# Fitting a nanobody to ribosomal protein L14e

The target is the archaeal 50S ribosomal protein L14e: MASIEVGRVCVKTAGREAGEKCVIIELIDENFVEVVGGSVKNRRCNISHLEPLEETLDVSGDVEAIKKDLESL

The starting binder is a nanobody: EVQLVESGGGLVQPGGSLRLSCAASGVTLTIRMVGWFRQAPGKGREFVATHVTRNGIVRTNYADSVKGRFTISRDNAGNSVYLQMNSLRAEDTAVYYCLFLLIRGSSLLNKKTYWGQGTQVTVSS

Predicted structure:
């Protein structure tokens, strides 16, 4: 079962970047998280605009390492 | 091969309604997300609406500019998506594109995104 958590791989479901993969790197509050992704330009994202996938990643590295891991999926 | 065919565009007066359809053929996998984007002359592609299905639960998202006027839906088989557009305005004039996204395939398949060829909507008196 996929849940909203740090390391969760998601697809954006709204906005200009809808359809793009990203990964959650920080939980901000009940409505917002911070994400990283290749073409995702906005790091703060509304949870209602994310569809969680089954995959998770280790997000302890720097942004470029995270992006590389995300693209390998 | 997945093929998408949009229809339902045309010329309509302000305040009018149109219903866009997008039919998919050649789909052998579960379609996780469907949506609509639009592009007005001289502008970038703009998000309009998405419809996401996970474990039988449906979630929809709309751009603020169309919320309350447009409704995205799917047929029972899930291979066709619709956009009901009511209370149309001149600023809704654009080419509308449907999008189909398969998120879960076989272990060797990744996310796949398919776009339609577009259908013109013109709102003018």
């Amino acid at each position: 079962m996929a849940s909203i958590e740090v390391g969760r791989v998601c697809v954006k479901t709204a906005g200009r970047e809808a359809g793009e993969k990203c990964v959650i790197i920080e939980l901000i509050d009940e409505n917002f998280v911070e994400v990283v992704g290749g073409s995702v330009k906005n790091r703060r994202c509304n949870i209602s605009h994310l569809e969680p996938l089954e995959e998770t990643l280790d997000v302890s590295g720097d942004v470029e390492a995270i992006k590389k891991d995300l693209e390998s999926l | 091969e997945v093929q998408l065919v949009e229809s339902g565009g045309g010329l309509v007066q302000p305040g009018g309604s149109l219903r866009l359809s997008c039919a998919a053929s050649g789909v052998t996998l579960t379609i996780r997300m469907v949506g609509w984007f639009r592009q007005a002359p001289g502008k970038g592609r703009e998000f309009v609406a998405t419809h996401v299905t996970r474990n039988g639960i449906v979630r929809t998202n709309y751009a603020d500019s169309v919320k309350g006027r447009f409704t995205i839906s799917r047929d029972n088989a899930g291979n066709s998506v619709y956009l009901q557009m009511n209370s149309l305005r001149a600023e809704d004039t654009a080419v509308y594109y449907c999008l189909f996204l398969l998120i879960r395939g076989s272990s060797l398949l990744n996310k796949k995104t398919y776009w339609g060829q577009g259908t013109q909507v013109t709102v003018s008196s």

Residues are numbered sequentially along each chain, without an antibody numbering scheme. Every structure and outcome here is a computed prediction, untested by experiment.

The site spans strands and loops around target residues 11–21 and 48–55. Initially, binder Arg32 in CDR1 and Arg54 and Arg59 in CDR2 form salt bridges with target Glu51. Binder Met33, Thr50, Val52 and Asn61 gather around target Thr13, while framework Phe37 and Phe47 cover the target's Ala14–Ala18 loop. CDR3 reaches target Gly19, Lys21 and Leu53.

Each variant makes one or two swaps in the running best, beginning with this design.

## 1. Val52→Asn and Arg54→Ser

In the variant with Val52→Asn and Arg54→Ser, the predicted interaction with the target is greatly weakened. In CDR2, Val52 rests against target Thr13 and Glu51, while Arg54 pairs with Glu51 and leans on Pro52. Two small polar replacements may offer too little packing, but no reliable pose emerges to separate their effects.

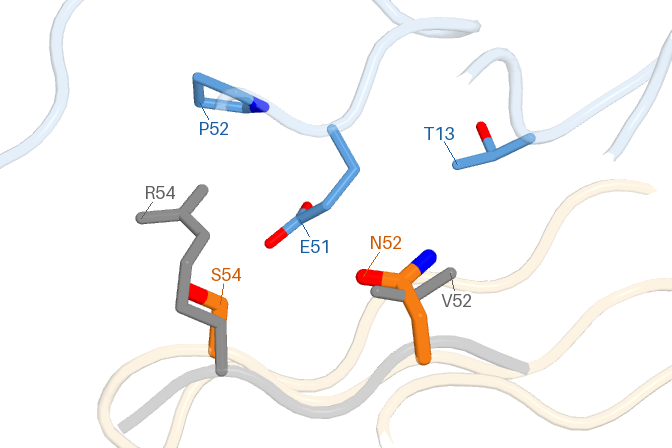
Val52→Asn and Arg54→Ser laid onto the earlier pose near Thr13, Glu51 and Pro52, with old side chains gray, new ones orange and target residues blue. The close-ups each come from a single predicted structure, whose polar contacts are dashed; the text follows the consensus of the predictions, so the two can differ.

## 2. Arg54→Ile and Asn110→Glu

Introduced into the running best, Arg54→Ile and Asn110→Glu produce a large loss in predicted binding. Isoleucine cannot form a salt bridge with target Glu51, and the glutamate adds negative charge at a CDR3 position with no lasting target contact. The pose becomes uncertain, and either swap could be responsible.

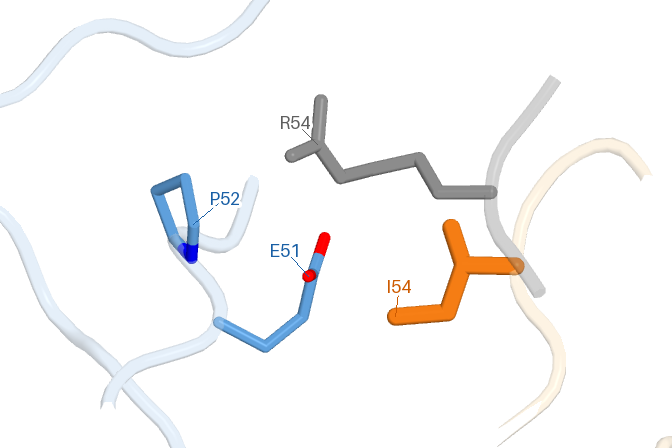
Arg54→Ile beside target Glu51 and Pro52.

## 3. Arg59→Ser

As a result of Arg59→Ser, predicted affinity decreases. This CDR2 arginine both pairs with target Glu51 and hydrogen-bonds to the backbone of target Leu50. Serine is short and neutral, so it probably cannot cover either job, and the binder no longer settles into a dependable pose.

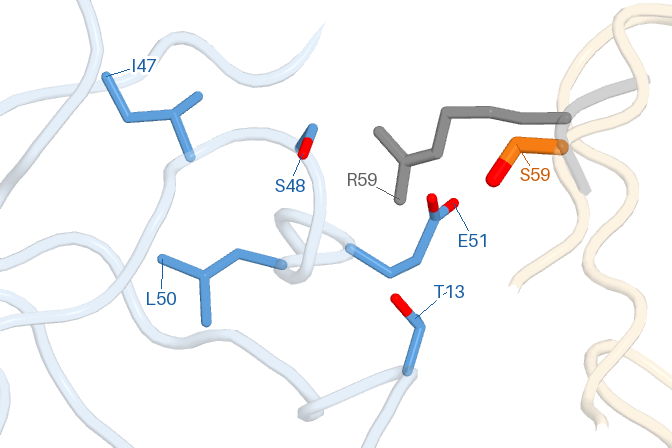
Arg59→Ser with target Thr13, Ser48, Leu50 and Glu51.

## 4. Leu108→His

In the Leu108→His variant, the modelled interaction is weakened. Leu108 sits in CDR3 without a steady hold on the target, and the more polar histidine version has no trustworthy pose. The contacts don't explain this loss.

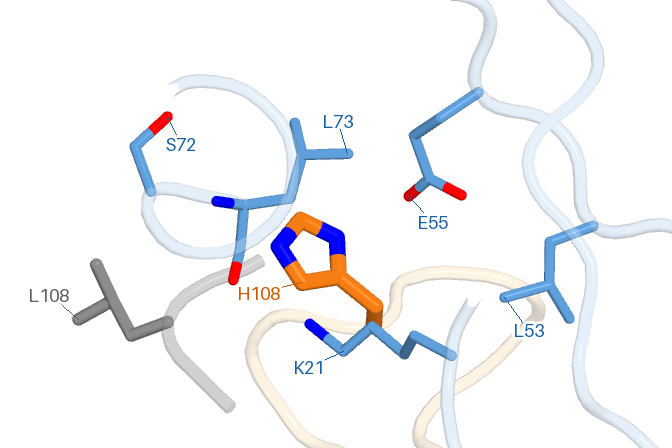
Leu108→His laid onto the earlier pose near target Lys21, Leu53 and Glu55.

## 5. Val52→Thr and Ile103→Leu

Val52→Thr and Ile103→Leu, added to the running best, produce a steep loss in computed binding. Threonine puts a hydroxyl in place of a methyl where valine meets target Thr13 and Glu51. Leucine moves the branch point of a CDR3 side chain lying against target Leu53. These modest changes leave the pose unresolved, suggesting that at least one position is particular about polarity or shape.

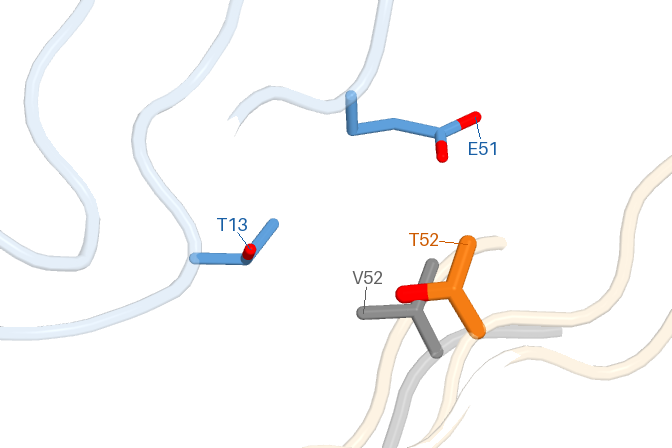
Val52→Thr beside target Thr13 and Glu51.

## 6. Thr53→Ser and Lys111→Val

As a result of Thr53→Ser and Lys111→Val, predicted affinity increases sharply. Binder position 53, in CDR2, has no stable target contact before or after. In CDR3, Val111 gives up the lysine's hydrogen bond to the backbone of target Gly19 but stays against target Lys21, and binder Phe47 gains contact with target Ala18.

Removing a positive charge next to Lys21 plausibly helps, although the serine may also contribute. Both swaps enter the running best.

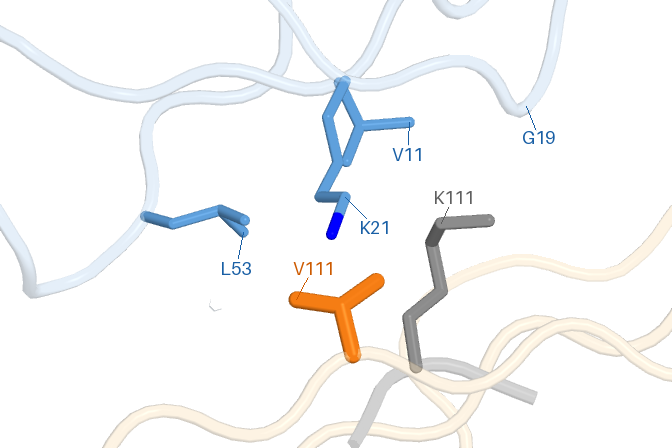
Lys111→Val among target Val11, Gly19, Lys21 and Leu53.

## 7. Arg59→Gln and Leu101→Ile

With Arg59→Gln and Leu101→Ile, the predicted interaction is much weaker. Arg59, which now bonds to the backbones of target Ser48 and Leu50 as well as pairing with Glu51, gives way to a glutamine that only grazes Ser48. In CDR3, leucine's packing on target Val11 and Gly19 dwindles to a light touch.

Binder Arg32 and Val52 also stop packing against Glu51. New contacts from binder Ser106 and Ser107 to target Glu54 apparently cannot compensate.

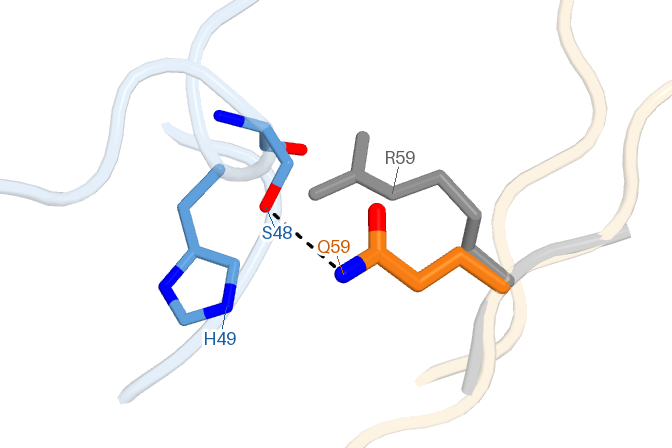
Arg59→Gln near target Ser48 and His49, with the old binder laid onto the new pose.

## 8. Arg54→Lys and Val111→Phe

Introduced into the running best, Arg54→Lys and Val111→Phe produce a large drop in expected binding. Lysine keeps the charge but loses the salt bridge to target Glu51, and binder Arg32 loses its packing there. Phe111 lies against target Val11 instead of Lys21. The ring may be too bulky for valine's place, though its effect is not isolated.

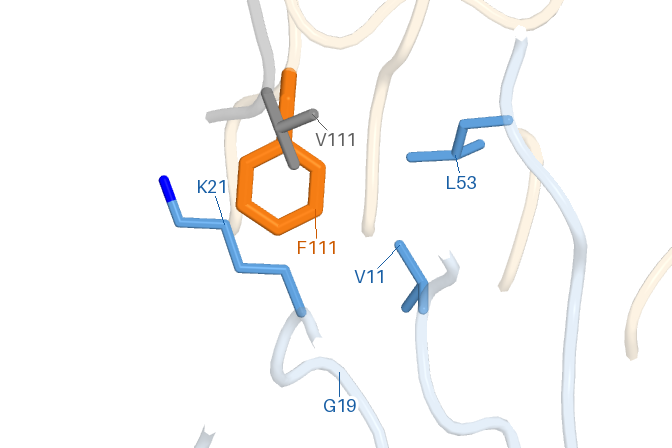
Val111→Phe with target Val11, Gly19, Lys21 and Leu53.

## 9. Arg32→Lys and Thr50→Ile

Following Arg32→Lys and Thr50→Ile, computed affinity falls sharply, and no convincing pose remains. Arg32 both pairs with target Glu51 and bonds to the backbone of target Pro52, a double role that lysine's single amino group may struggle to fill. Isoleucine lacks the hydroxyl with which CDR2's Thr50 can bond to the backbone of target Thr13.

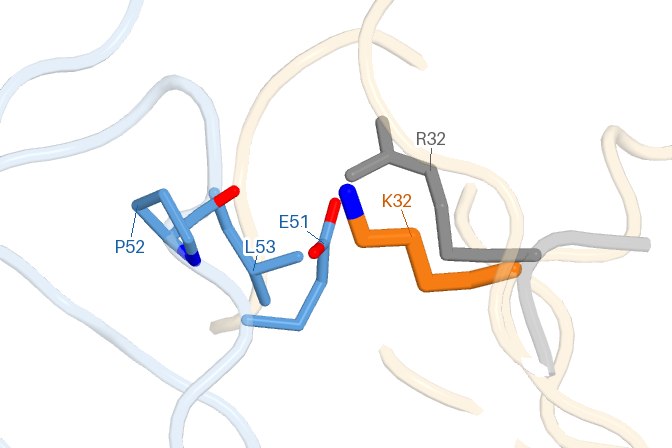
Arg32→Lys laid onto the earlier pose beside target Glu51, Pro52 and Leu53.

## 10. Thr50→Asp and Arg54→Tyr

In the variant with Thr50→Asp and Arg54→Tyr, the predicted interaction is weakened. Asp50 leaves target Thr13 and bonds to the backbone of Gly15, while Tyr54 only brushes target Met1 and Glu51.

The pose shifts: binder Phe47 trades target Ala14 for Arg16, and binder Met33 replaces Phe37 on target Ala18. The binder finds new contacts, but seemingly a poorer overall fit.

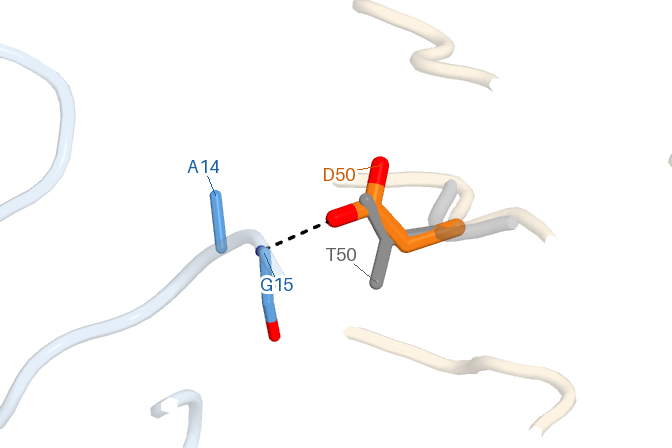
Thr50→Asp near target Ala14 and Gly15, with the old binder laid onto the new pose.

## 11. Leu109→Ala and Val111→Ala

Placed in the running best, Leu109→Ala and Val111→Ala produce a heavy loss in modelled binding. Leu109 covers target Leu53 and Glu55, whereas alanine only skims Glu55. Ala111 loses target Lys21, and binder Leu101 comes off target Gly19. Binder residues 107 and 108 gain hydrogen bonds to Glu55, but these seem a poor substitute for CDR3's nonpolar bulk.

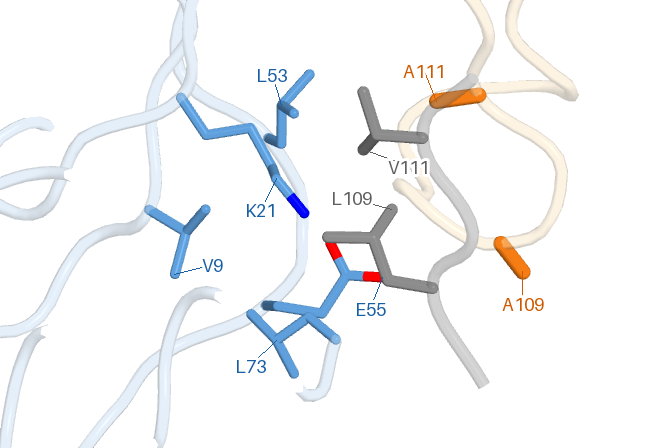
Leu109→Ala and Val111→Ala facing target Lys21, Leu53 and Glu55.

## 12. Thr50→Leu and Arg54→Asn

As a result of Thr50→Leu and Arg54→Asn, predicted affinity decreases greatly. Leucine is larger than threonine and has no side-chain hydrogen bond to offer target Thr13, while asparagine removes a charge beside target Glu51. Without a reliable pose, the loss cannot be assigned to either.

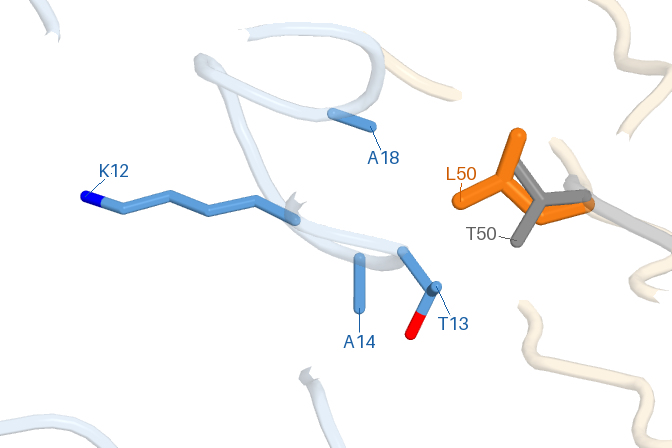
Thr50→Leu laid onto the earlier pose near target Lys12, Thr13, Ala14 and Ala18.

## 13. Arg54→His

In the Arg54→His variant, the predicted interaction is strengthened, and histidine joins the running best. The salt bridge and packing against target Glu51 give way to a glancing contact, so the contacts alone don't explain the gain.

With binder Arg32 and Arg59 already serving Glu51, another arginine may be surplus. This also cautions against blaming that salt bridge for the earlier losses, where position 54 always changed alongside something else.

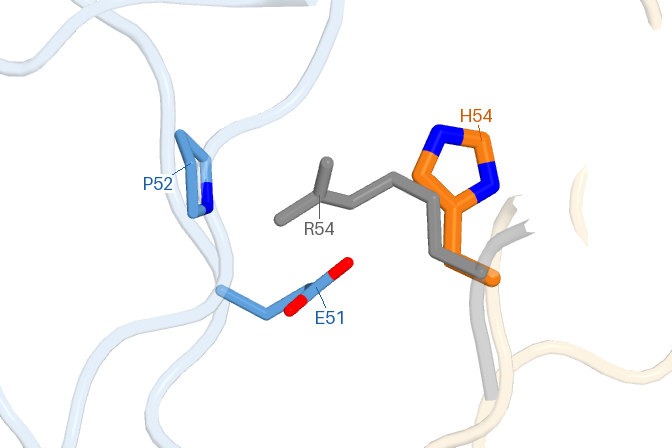
Arg54→His beside target Glu51 and Pro52.

## 14. Arg59→Gln and Ser106→Tyr

Introduced into the running best, Arg59→Gln and Ser106→Tyr produce a large loss in predicted binding. Glutamine again keeps only a faint contact with target Ser48, and binder Arg32 loses its bond to the backbone of target Pro52.

CDR3 position 106, previously without a steady contact, forms a backbone-to-backbone bond with target Glu54, and its neighbors reach target Lys21, Glu54 and Glu55. As in variant 7, these additions appear not to offset the losses around Glu51.

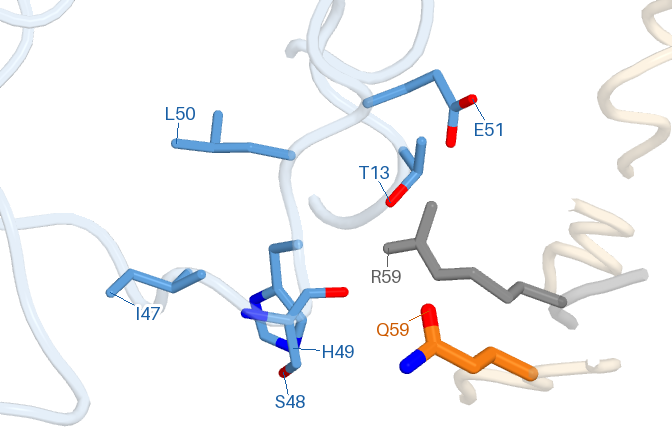
Arg59→Gln with target Ser48, His49, Leu50 and Glu51.

## 15. Arg59→His

As a result of Arg59→His, expected affinity drops steeply. Histidine sits loosely by target Thr13 and Glu51, with neither the salt bridge nor the backbone bonds to Ser48 and Leu50. Together with the serine and glutamine results, this suggests that position 59 needs arginine's reach, charge and spread of hydrogen-bond donors.

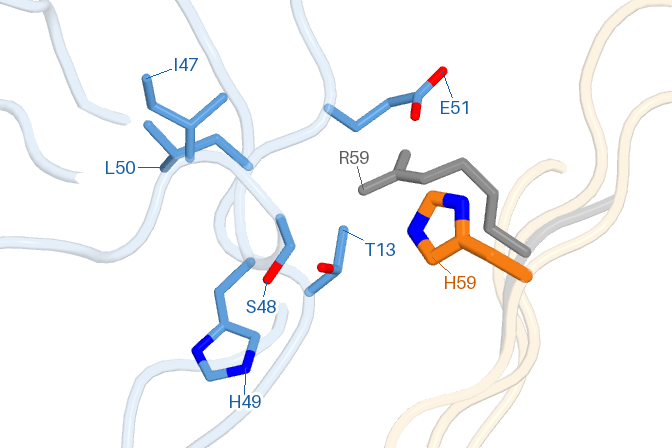
Arg59→His among target Thr13, Ser48, Leu50 and Glu51.

## 16. Thr50→Ser and Leu101→Glu

With Thr50→Ser and Leu101→Glu, the computed interaction is greatly weakened and the pose is uncertain. Serine keeps a hydroxyl but sheds a methyl beside target Thr13. Glutamate brings a charge to leucine's nonpolar contact with target Val11 and Gly19, close to acidic Glu20. That looks costly, though the serine may share responsibility.

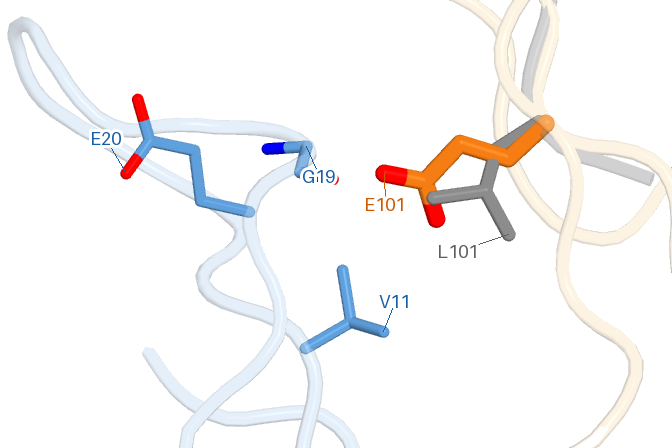
Leu101→Glu laid onto the earlier pose near target Val11, Gly19 and Glu20.

## 17. Ser53→Thr and Thr113→Ser

Added to the running best, Ser53→Thr and Thr113→Ser produce a large loss in modelled binding. Binder position 53 still has no steady contact, and CDR3 position 113 grazes target Gly19 either way. Elsewhere, binder Arg32 loses its bond to target Pro52, and Phe47 leaves target Ala18.

The swapped residues' own contacts explain little. Since the Ala18 contact arrived with Ser53 in variant 6, an indirect effect on CDR2's shape is possible.

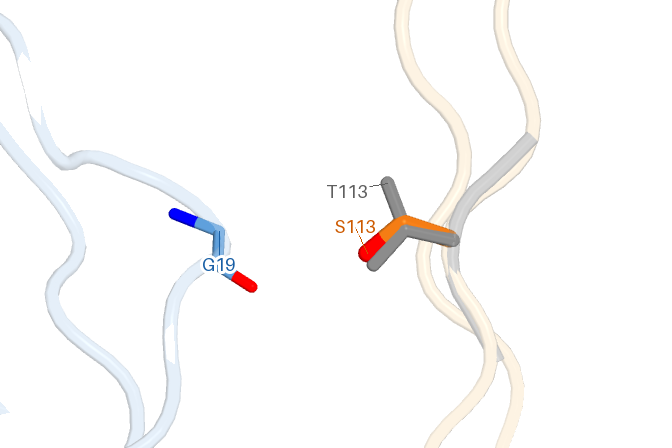
Thr113→Ser beside target Gly19.

## 18. Leu29→Gly and Leu108→His

As a result of Leu29→Gly and Leu108→His, predicted affinity increases, and both are kept. Position 29 in CDR1 has no steady target contact in either form, and His108 gains just a light touch on target Glu55. Binder Met33 now reaches target Val11, Ile103 settles on target Leu53, and Leu109 moves from Leu53 to Glu54.

The loops may simply seat better. Leu108→His alone lowered predicted binding in variant 4, so its effect may depend on Gly29 or the intervening swaps, or the glycine may supply the gain.

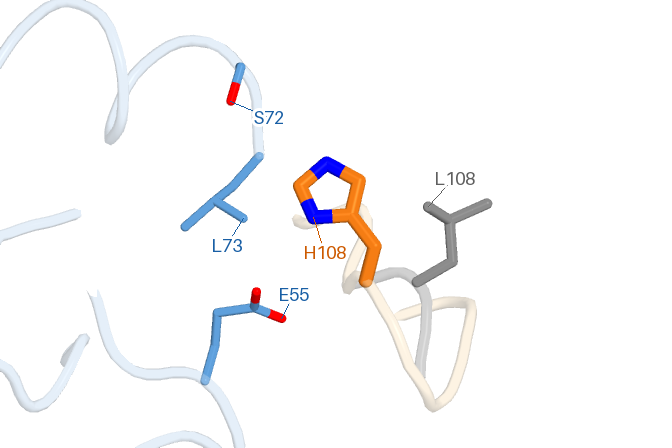
Leu108→His near target Glu55, Ser72 and Leu73.

## The overall best design

Variant 18 is the overall best, carrying Leu29→Gly, Thr53→Ser, Arg54→His, Leu108→His and Lys111→Val. Its modelled interface is confident, and its predicted binding is far stronger than the starting design's.

Its sequence is: EVQLVESGGGLVQPGGSLRLSCAASGVTGTIRMVGWFRQAPGKGREFVATHVSHNGIVRTNYADSVKGRFTISRDNAGNSVYLQMNSLRAEDTAVYYCLFLLIRGSSHLNVKTYWGQGTQVTVSS

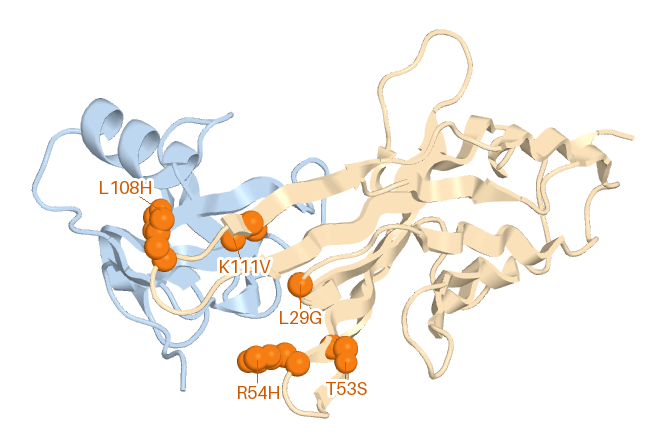
The whole final complex, with the target pale blue, the binder pale orange and side chains that differ from the start as orange spheres.

## What this target wants

The predictions favor arginines at binder positions 32 and 59, each pairing with target Glu51 and bonding to nearby backbone. The evidence is firmest for Arg59, which was changed on its own. At binder position 54, histidine is preferred to another arginine.

Around target Thr13, they favor binder Thr50 and Asn61 for hydrogen bonds, with Met33 and Val52 for packing. Framework Phe37 and Phe47 supply aromatic cover for the target's Ala14–Ala18 loop. In CDR3, medium-sized aliphatic side chains suit the surface formed by target Val11, Gly19, Lys21 and Leu53–Glu55: binder Leu101, Ile103, Leu109 and Val111. Binder Thr113 adds a bond to the backbone of Gly19, and Ser53 is worth keeping despite its lack of direct contact.

The predictions disfavor replacing Arg59, or trading its bonds for extra CDR3 contacts with target Glu54 and Glu55. Less certainly, because those swaps came in pairs, they disfavor changing Thr50, a polar residue at binder position 52, a charge at 101, alanine at 109, and lysine, alanine or a bulky ring at 111.